Client: A glutamate on a helix sits amid the site my nanobody faces on 5-formyltetrahydrofolate cyclo-ligase from Myxococcia. Numbering runs sequentially along each chain.

Target: MRRLAKLALRKQLRAIRATLPQSARDARSVEIVRRLLELDELTHATTVLAFASIGNEVLLGPLIEGMWAAGKRVALPRIVDDDLELRLVDARTELVEGAFSVPEPPADAKLVRPEEVQLVLVPALAVDPRGYRIGYGGGYYDRLLPRLEHACACVVAYDFQLVSEVPQLPFDVPVDLVVTDRRVLRTK

Starting nanobody: QLQLQESGPGLVKPSETLSLTCTVSGGSINNLLYAWGWIRQPPGKGLEWIGHIYVIGFALYNPSLENRVTISVDTSKNQFSLKLSSVTAADTAVYYCARLRSFLSTKYSDRIDYRGQGTLVTVSS

Backbone model:
Amino acid sequence: MRRLAKLALRKQLRAIRATLPQSARDARSVEIVRRLLELDELTHATTVLAFASIGNEVLLGPLIEGMWAAGKRVALPRIVDDDLELRLVDARTELVEGAFSVPEPPADAKLVRPEEVQLVLVPALAVDPRGYRIGYGGGYYDRLLPRLEHACACVVAYDFQLVSEVPQLPFDVPVDLVVTDRRVLRTK
Amino acid sequence: QLQLQESGPGLVKPSETLSLTCTVSGGSINNLLYAWGWIRQPPGKGLEWIGHIYVIGFALYNPSLENRVTISVDTSKNQFSLKLSSVTAADTAVYYCARLRSFLSTKYSDRIDYRGQGTLVTVSS
Repeated sequence: MRRLAKLALRKQLRAIRATLPQSARDARSVEIVRRLLELDELTHATTVLAFASIGNEVLLGPLIEGMWAAGKRVALPRIVDDDLELRLVDARTELVEGAFSVPEPPADAKLVRPEEVQLVLVPALAVDPRGYRIGYGGGYYDRLLPRLEHACACVVAYDFQLVSEVPQLPFDVPVDLVVTDRRVLRTK
Repeated sequence: QLQLQESGPGLVKPSETLSLTCTVSGGSINNLLYAWGWIRQPPGKGLEWIGHIYVIGFALYNPSLENRVTISVDTSKNQFSLKLSSVTAADTAVYYCARLRSFLSTKYSDRIDYRGQGTLVTVSS
């Protein structure tokens, strides 16, 4: 039941996001970046794990460049087998096309150890006020987040992706923060 | 349609400061999603990124130039500027201003969606 409910919700929200006009994506991304730049968790982080936006996801480019300008280290994920490696990127890094056309750091980018990360920005198709989320189905962040012992986990999503309840499974790992174009929610 | 136009002296003496202004017309400079940047092309060489700025004030610079370069934005005049101090003959180039999309996954040249015509600056006694 819960697996089928997650699949149905994933399909529904993917379809809704696909209809988002570019101007709405731009405007909402500006509001999200503004809120992220004001977070104490970002201000105090020296190493941040972000994501390279795909499709109609929130546009994080300006945030990432702002983090570099503030002297922070920024990592992006690279898929290796069934897991994520964390690779350091800077303004000169040219991302490569990974599996499914997802931009990834090149294999020779410096590895970042999970214990170095203080903030992780997590993409999601849906998230609820408890911090449970629906991703793209691979379980990558549910396996990664427990390894980030010192990190605050923050979902970055549009406010319409904030739902009343995500169907939870036993191994799902909730996040600590949700930032949308309308609000900042702390789950604890 | 957005247009960018460089202005400033075409001749600068060694050890002085190169100063250029880019005037933006046909649209507003005040947009958080775009960066405003400077690139240059020395004679017989490829394009070199100098730096770029977002309107909320943060800038990124080429590390080889960062000790000598400042980029600033003036939203009231719809302009942004370049100052490059302590110039030498090696700074002789065609200078371009540009609007840049904030893409992490693309080559720098693919980020440029509008570019000025370019202005030659010669560093000479």

Consultant: That is target Glu65, which hydrogen-bonds with binder His52 and Tyr54 and forms a salt bridge with binder Arg111. All structures and binding outcomes here are computed predictions, not measurements.

Client: What does S105A do? This CDR3 serine rests against target Leu95.

Consultant: It is predicted to be tolerated, without gain, so it isn't kept. Alanine only grazes target Thr93 and Leu95, suggesting that the hydroxyl contributes little.

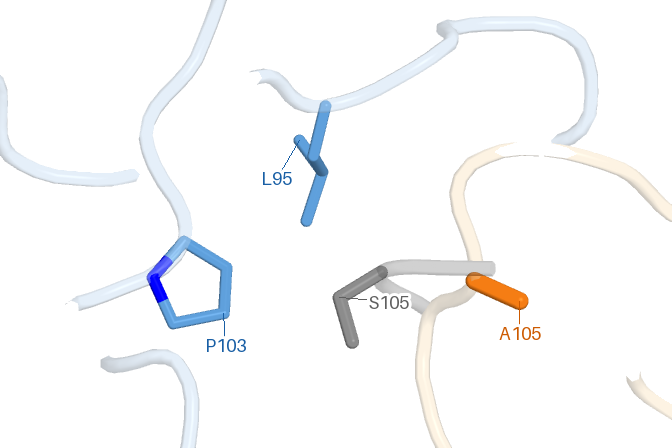
S105A near target Leu95 and Pro103, with the old side chain gray, the new one orange and target residues blue. Dashes in these pictures mark polar contacts in a single prediction; the text counts only contacts that most of the models share.

Client: And H52D/Y54F/K107H? Both CDR2 residues bond to target Glu65, Tyr54 also meets target Pro62, and CDR3's Lys107 brushes target Glu94.

Consultant: This mutant is predicted to be severely damaging, with no reliable binding geometry. Removing two hydrogen-bond donors and putting an acid beside the glutamate may explain it, though no replacement is isolated.

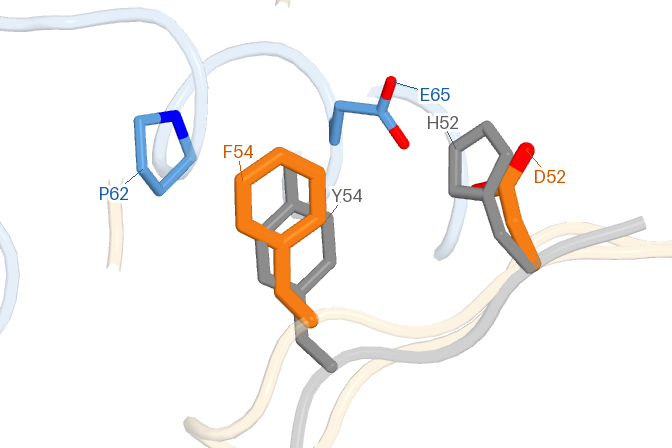
Y54F and H52D with target Pro62 and Glu65.

Client: L60W changes a CDR2 leucine lying against target Glu65, Trp68 and Ala69. What happens?

Consultant: The replacement is predicted to be very damaging. No dependable complex emerges, perhaps because tryptophan is too bulky to fit against this helix.

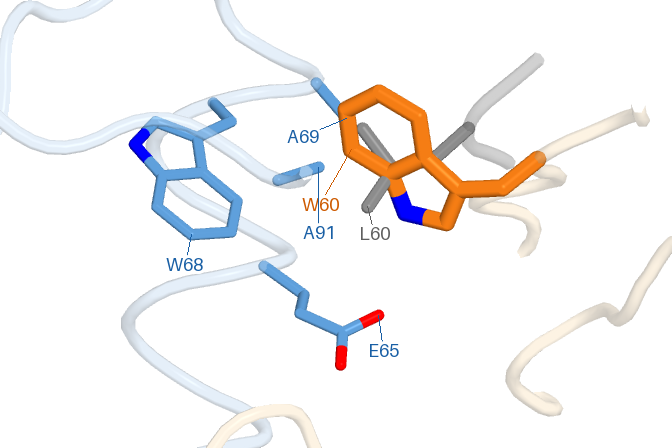
L60W with target Glu65, Trp68, Ala69 and Ala91.

Client: What about L33Y in CDR1, where leucine contacts target Asp26 and Val30?

Consultant: That is predicted to be damaging. Tyrosine keeps both and adds target Leu59, but contacts elsewhere with target Gly61, Trp68 and Arg92 are lost. The larger ring may shift the binder.

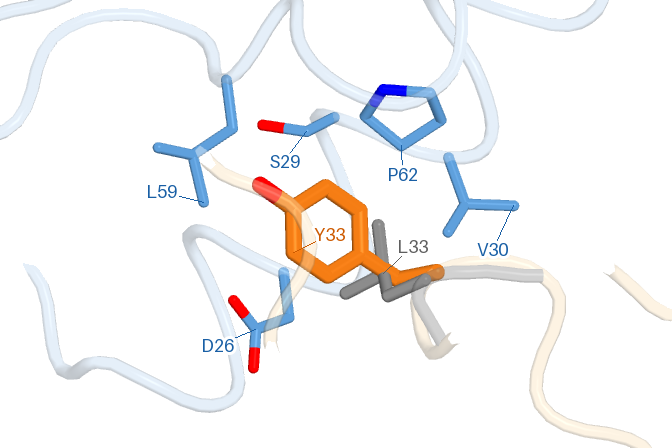
L33Y with target residues including Asp26, Val30 and Leu59.

Client: And L104G? This CDR3 leucine sits against target Ile64, Trp68 and Leu95.

Consultant: It is predicted to be strongly advantageous, and the mutant becomes the working design. Glycine merely skims Leu95, but binder Phe103 now settles against target Ile64 and Glu65, and its backbone hydrogen-bonds to that glutamate. Glycine probably gives the loop room and flexibility to seat its aromatic neighbour.

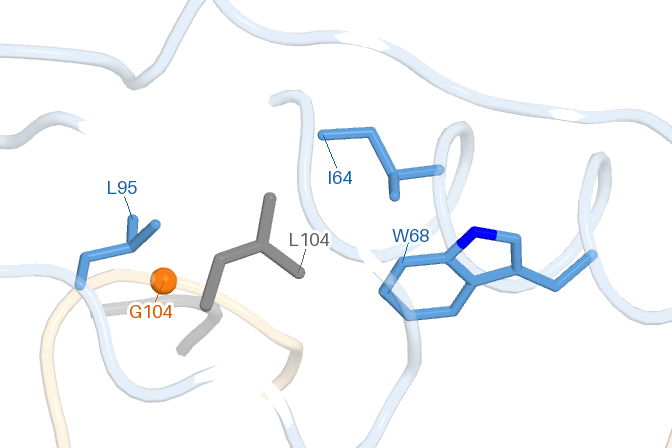
L104G with target Ile64, Trp68 and Leu95.

Client: How does L33N/F58L/F103L compare with that? Leu33 meets target Asp26 and Val30; CDR2's Phe58 covers target Glu65, Gly66 and Ala69; Phe103 touches target Ile64, Glu65, Trp68 and Leu95.

Consultant: Together they are predicted to be highly damaging, leaving the binder's placement uncertain. Losing two rings and making a leucine polar plausibly removes too much hydrophobic surface, but their shares cannot be separated.

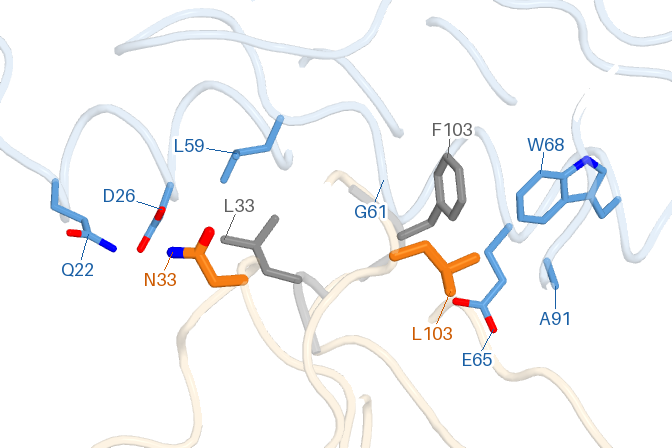
F103L and L33N with target residues including Asp26, Glu65 and Trp68.

Client: What of F58V alone, at the ring covering target Glu65, Gly66 and Ala69?

Consultant: Valine is predicted to be damaging. It loses Ala69, while binder Leu33 moves from target Asp26 and Val30 to Gln22. A short, branched side chain probably covers the helix around Gly66 less well than a flat ring.

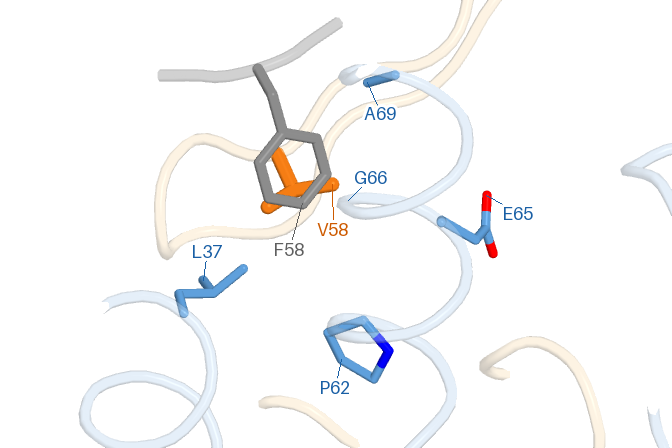
F58V with target residues including Glu65, Gly66 and Ala69.

Client: And L60P, at the leucine touching target Glu65, Trp68 and Ala69?

Consultant: This is predicted to be severely damaging. Proline trades those partners for target Ala91, and binder Phe58 slips off target Gly66. Proline may distort the backbone; given the tryptophan result, leucine's shape seems to matter.

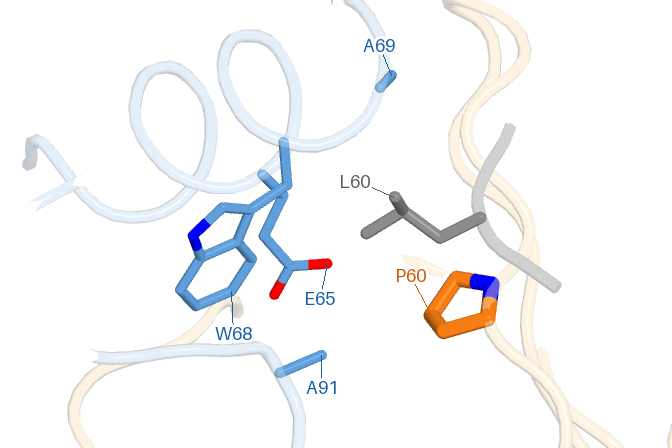
L60P with target Glu65, Trp68, Ala69 and Ala91.

Client: Consider L32Y/S102W/S105G. CDR1's Leu32 touches target Val30, CDR3's Ser102 meets target Gly61 and Pro62, and Ser105 now contacts target Pro103.

Consultant: The combination is predicted to be very damaging, and yields no trustworthy arrangement. Tryptophan might crowd the helix where serine fits closely, although the other replacements could contribute.

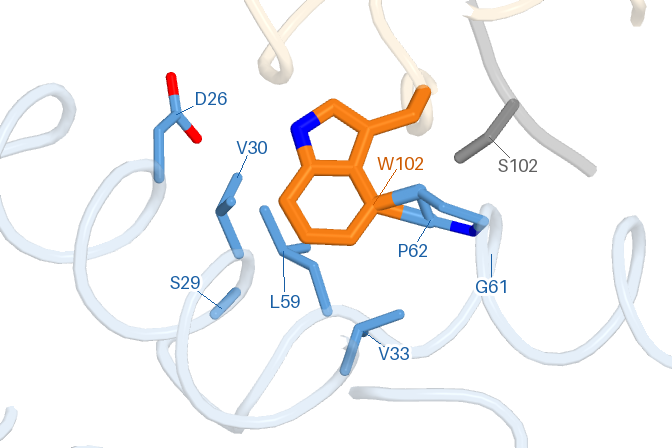
S102W with target residues including Gly61 and Pro62.

Client: What about H52K/S102V/K107D? His52 bonds to target Glu65, Ser102 adjoins target Gly61 and Pro62, and Lys107 lies against target Glu94.

Consultant: That set is predicted to be highly damaging, with no convincing complex. Lysine may miss histidine's bonding geometry, valine may crowd the helix, or aspartate may repel Glu94.

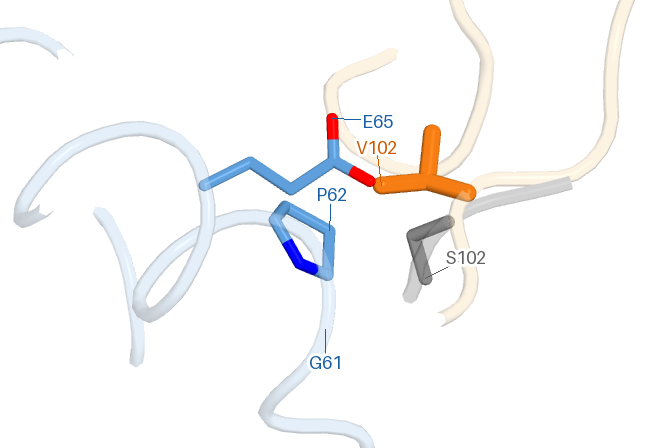
S102V with target Gly61, Pro62 and Glu65.

Client: And S102G by itself, opposite target Gly61 and Pro62?

Consultant: Here glycine is predicted to be damaging. It makes only glancing contact with target Gly61 and Glu65, and binder Phe103 loses its backbone hydrogen bond. Serine probably helps hold the loop in a shape that permits that bond.

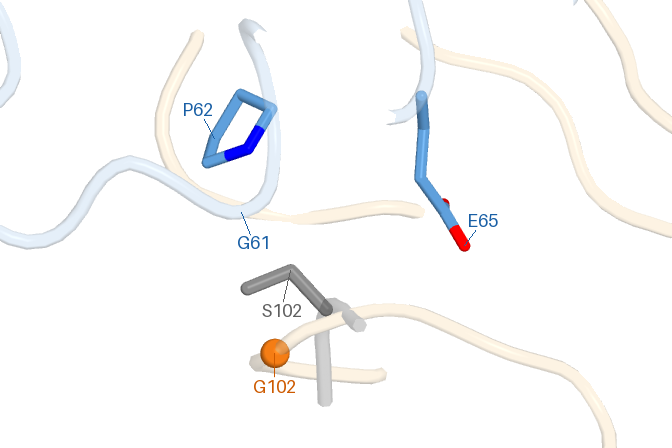
S102G with target Gly61, Pro62 and Glu65.

Client: R111L replaces the CDR3 arginine salt-bridged to target Glu65. How does it fare?

Consultant: It is predicted to be severely damaging, and the binder cannot be placed reliably. Leucine offers neither charge nor side-chain hydrogen bonds, so the glutamate's charge probably goes uncompensated.

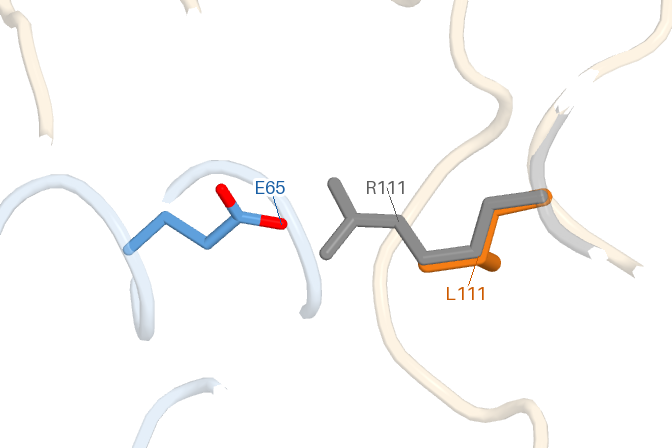
R111L laid onto the earlier design's pose, with target Glu65.

Client: What does F58K do, where the ring lies over target Glu65, Gly66 and Ala69?

Consultant: Lysine there is predicted to be very damaging. Only the Ala69 contact survives. Despite the nearby acid, this position apparently needs a broad nonpolar face more than a positive charge.

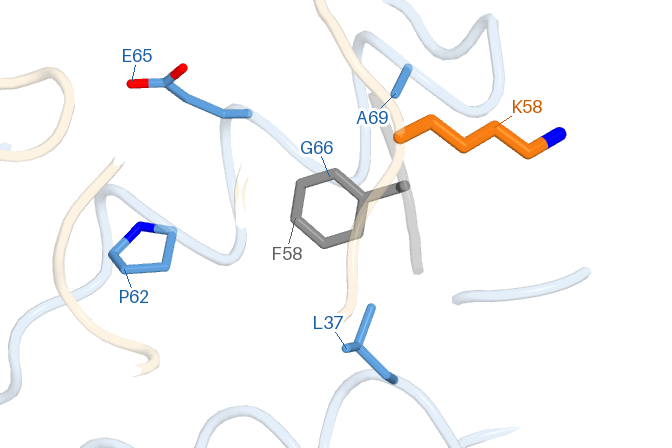
F58K with target residues including Glu65, Gly66 and Ala69.

Client: And I56V? This CDR2 isoleucine just reaches target Leu37.

Consultant: The replacement is predicted to be tolerated, and the working design stays unchanged. Valine has no persistent contact, while binder Phe58 exchanges target Glu65 and Ala69 for Leu37. The contacts don't explain why that shift costs so little.

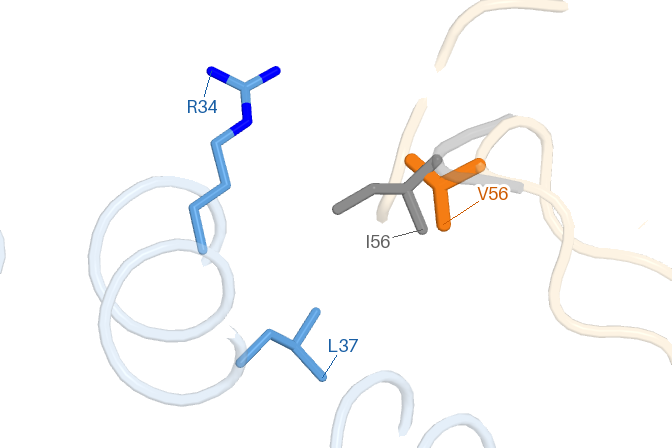
I56V with target Arg34 and Leu37.

Client: How about L32G/I56L/T106G? Leu32 rests on target Val30, Ile56 grazes target Leu37, and CDR3's Thr106 has no consistent target partner.

Consultant: This mutant is predicted to be advantageous and becomes the working design. Gly32 and Leu56 both brush target Val30 and Pro62, Leu56 also skims target Val33 and Arg34, and Gly106 stays unengaged. Binder Leu33 gains target Leu59, and binder Phe58 gains target Leu37. The benefit may come from neighbours seating better, but no single replacement can be credited.

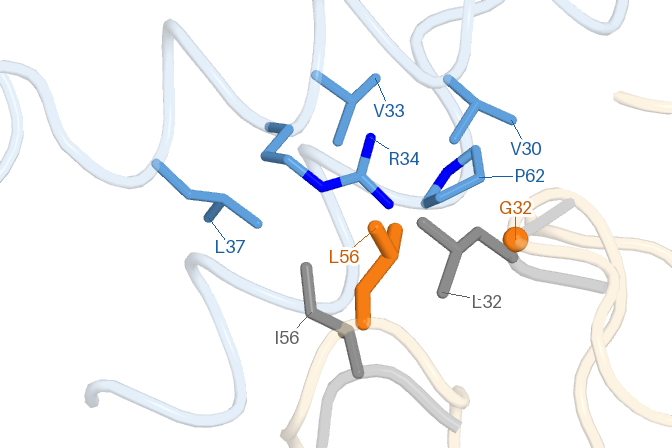
L32G and I56L with target Val30, Val33, Arg34, Leu37 and Pro62.

Client: And L56F/F103I/S109R? Leu56 has those light contacts, and CDR3's Ser109 has no steady ones. Phe103 now meets target Ile64, Trp68, Leu76, Val89 and Leu95, besides bonding to Glu65.

Consultant: The trio is predicted to be highly damaging. Phe56 presses against target Val30, Val33, Arg34 and Leu37, but neither Ile103 nor Arg109 holds a contact. Vacating the hydrophobic pocket is the likeliest cause, though it isn't isolated.

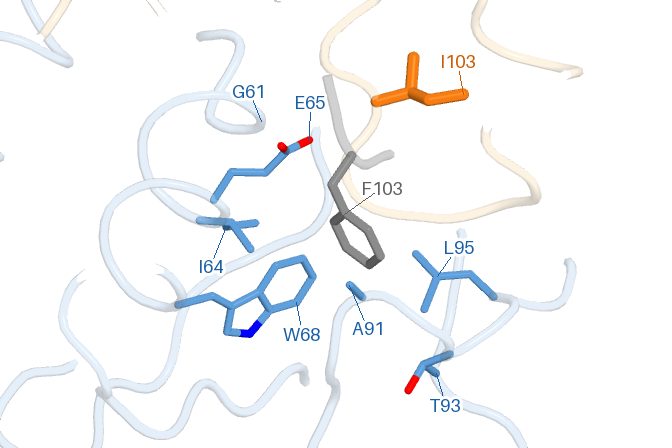
F103I with target residues including Ile64, Glu65, Trp68 and Leu95.

Client: Which design comes out best overall?

Consultant: The one carrying L32G/I56L/L104G/T106G, which is predicted to be strongly advantageous over the start and has a confidently modelled interface.

Its sequence: QLQLQESGPGLVKPSETLSLTCTVSGGSINNGLYAWGWIRQPPGKGLEWIGHIYVLGFALYNPSLENRVTISVDTSKNQFSLKLSSVTAADTAVYYCARLRSFGSGKYSDRIDYRGQGTLVTVSS

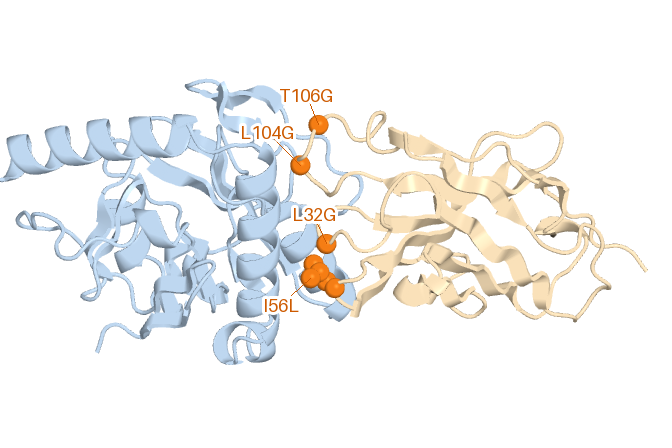
The whole final complex, with the target pale blue, the binder pale orange and side chains that differ from the start as orange spheres.

Client: So what does this target want from a binder?

Consultant: The predictions favor surrounding target Glu65 with polar partners: the charge of binder Arg111, and hydrogen bonds from His52, Tyr54 and the Phe103 backbone.

Around that centre, they favor well-fitted hydrophobic side chains on the binder: Phe58 over target Gly66 and Ala69, Leu60 beside target Trp68, Leu33 against target Val30, and probably Phe103 in the pocket lined by target Ile64, Trp68 and Leu95. Binder Ser102 and Gly104 appear to position that ring, while positions 56 and 105 accept conservative replacements.

They argue against removing the salt bridge, and against valine or lysine at binder position 58, tryptophan or proline at 60, tyrosine at 33 and glycine at 102.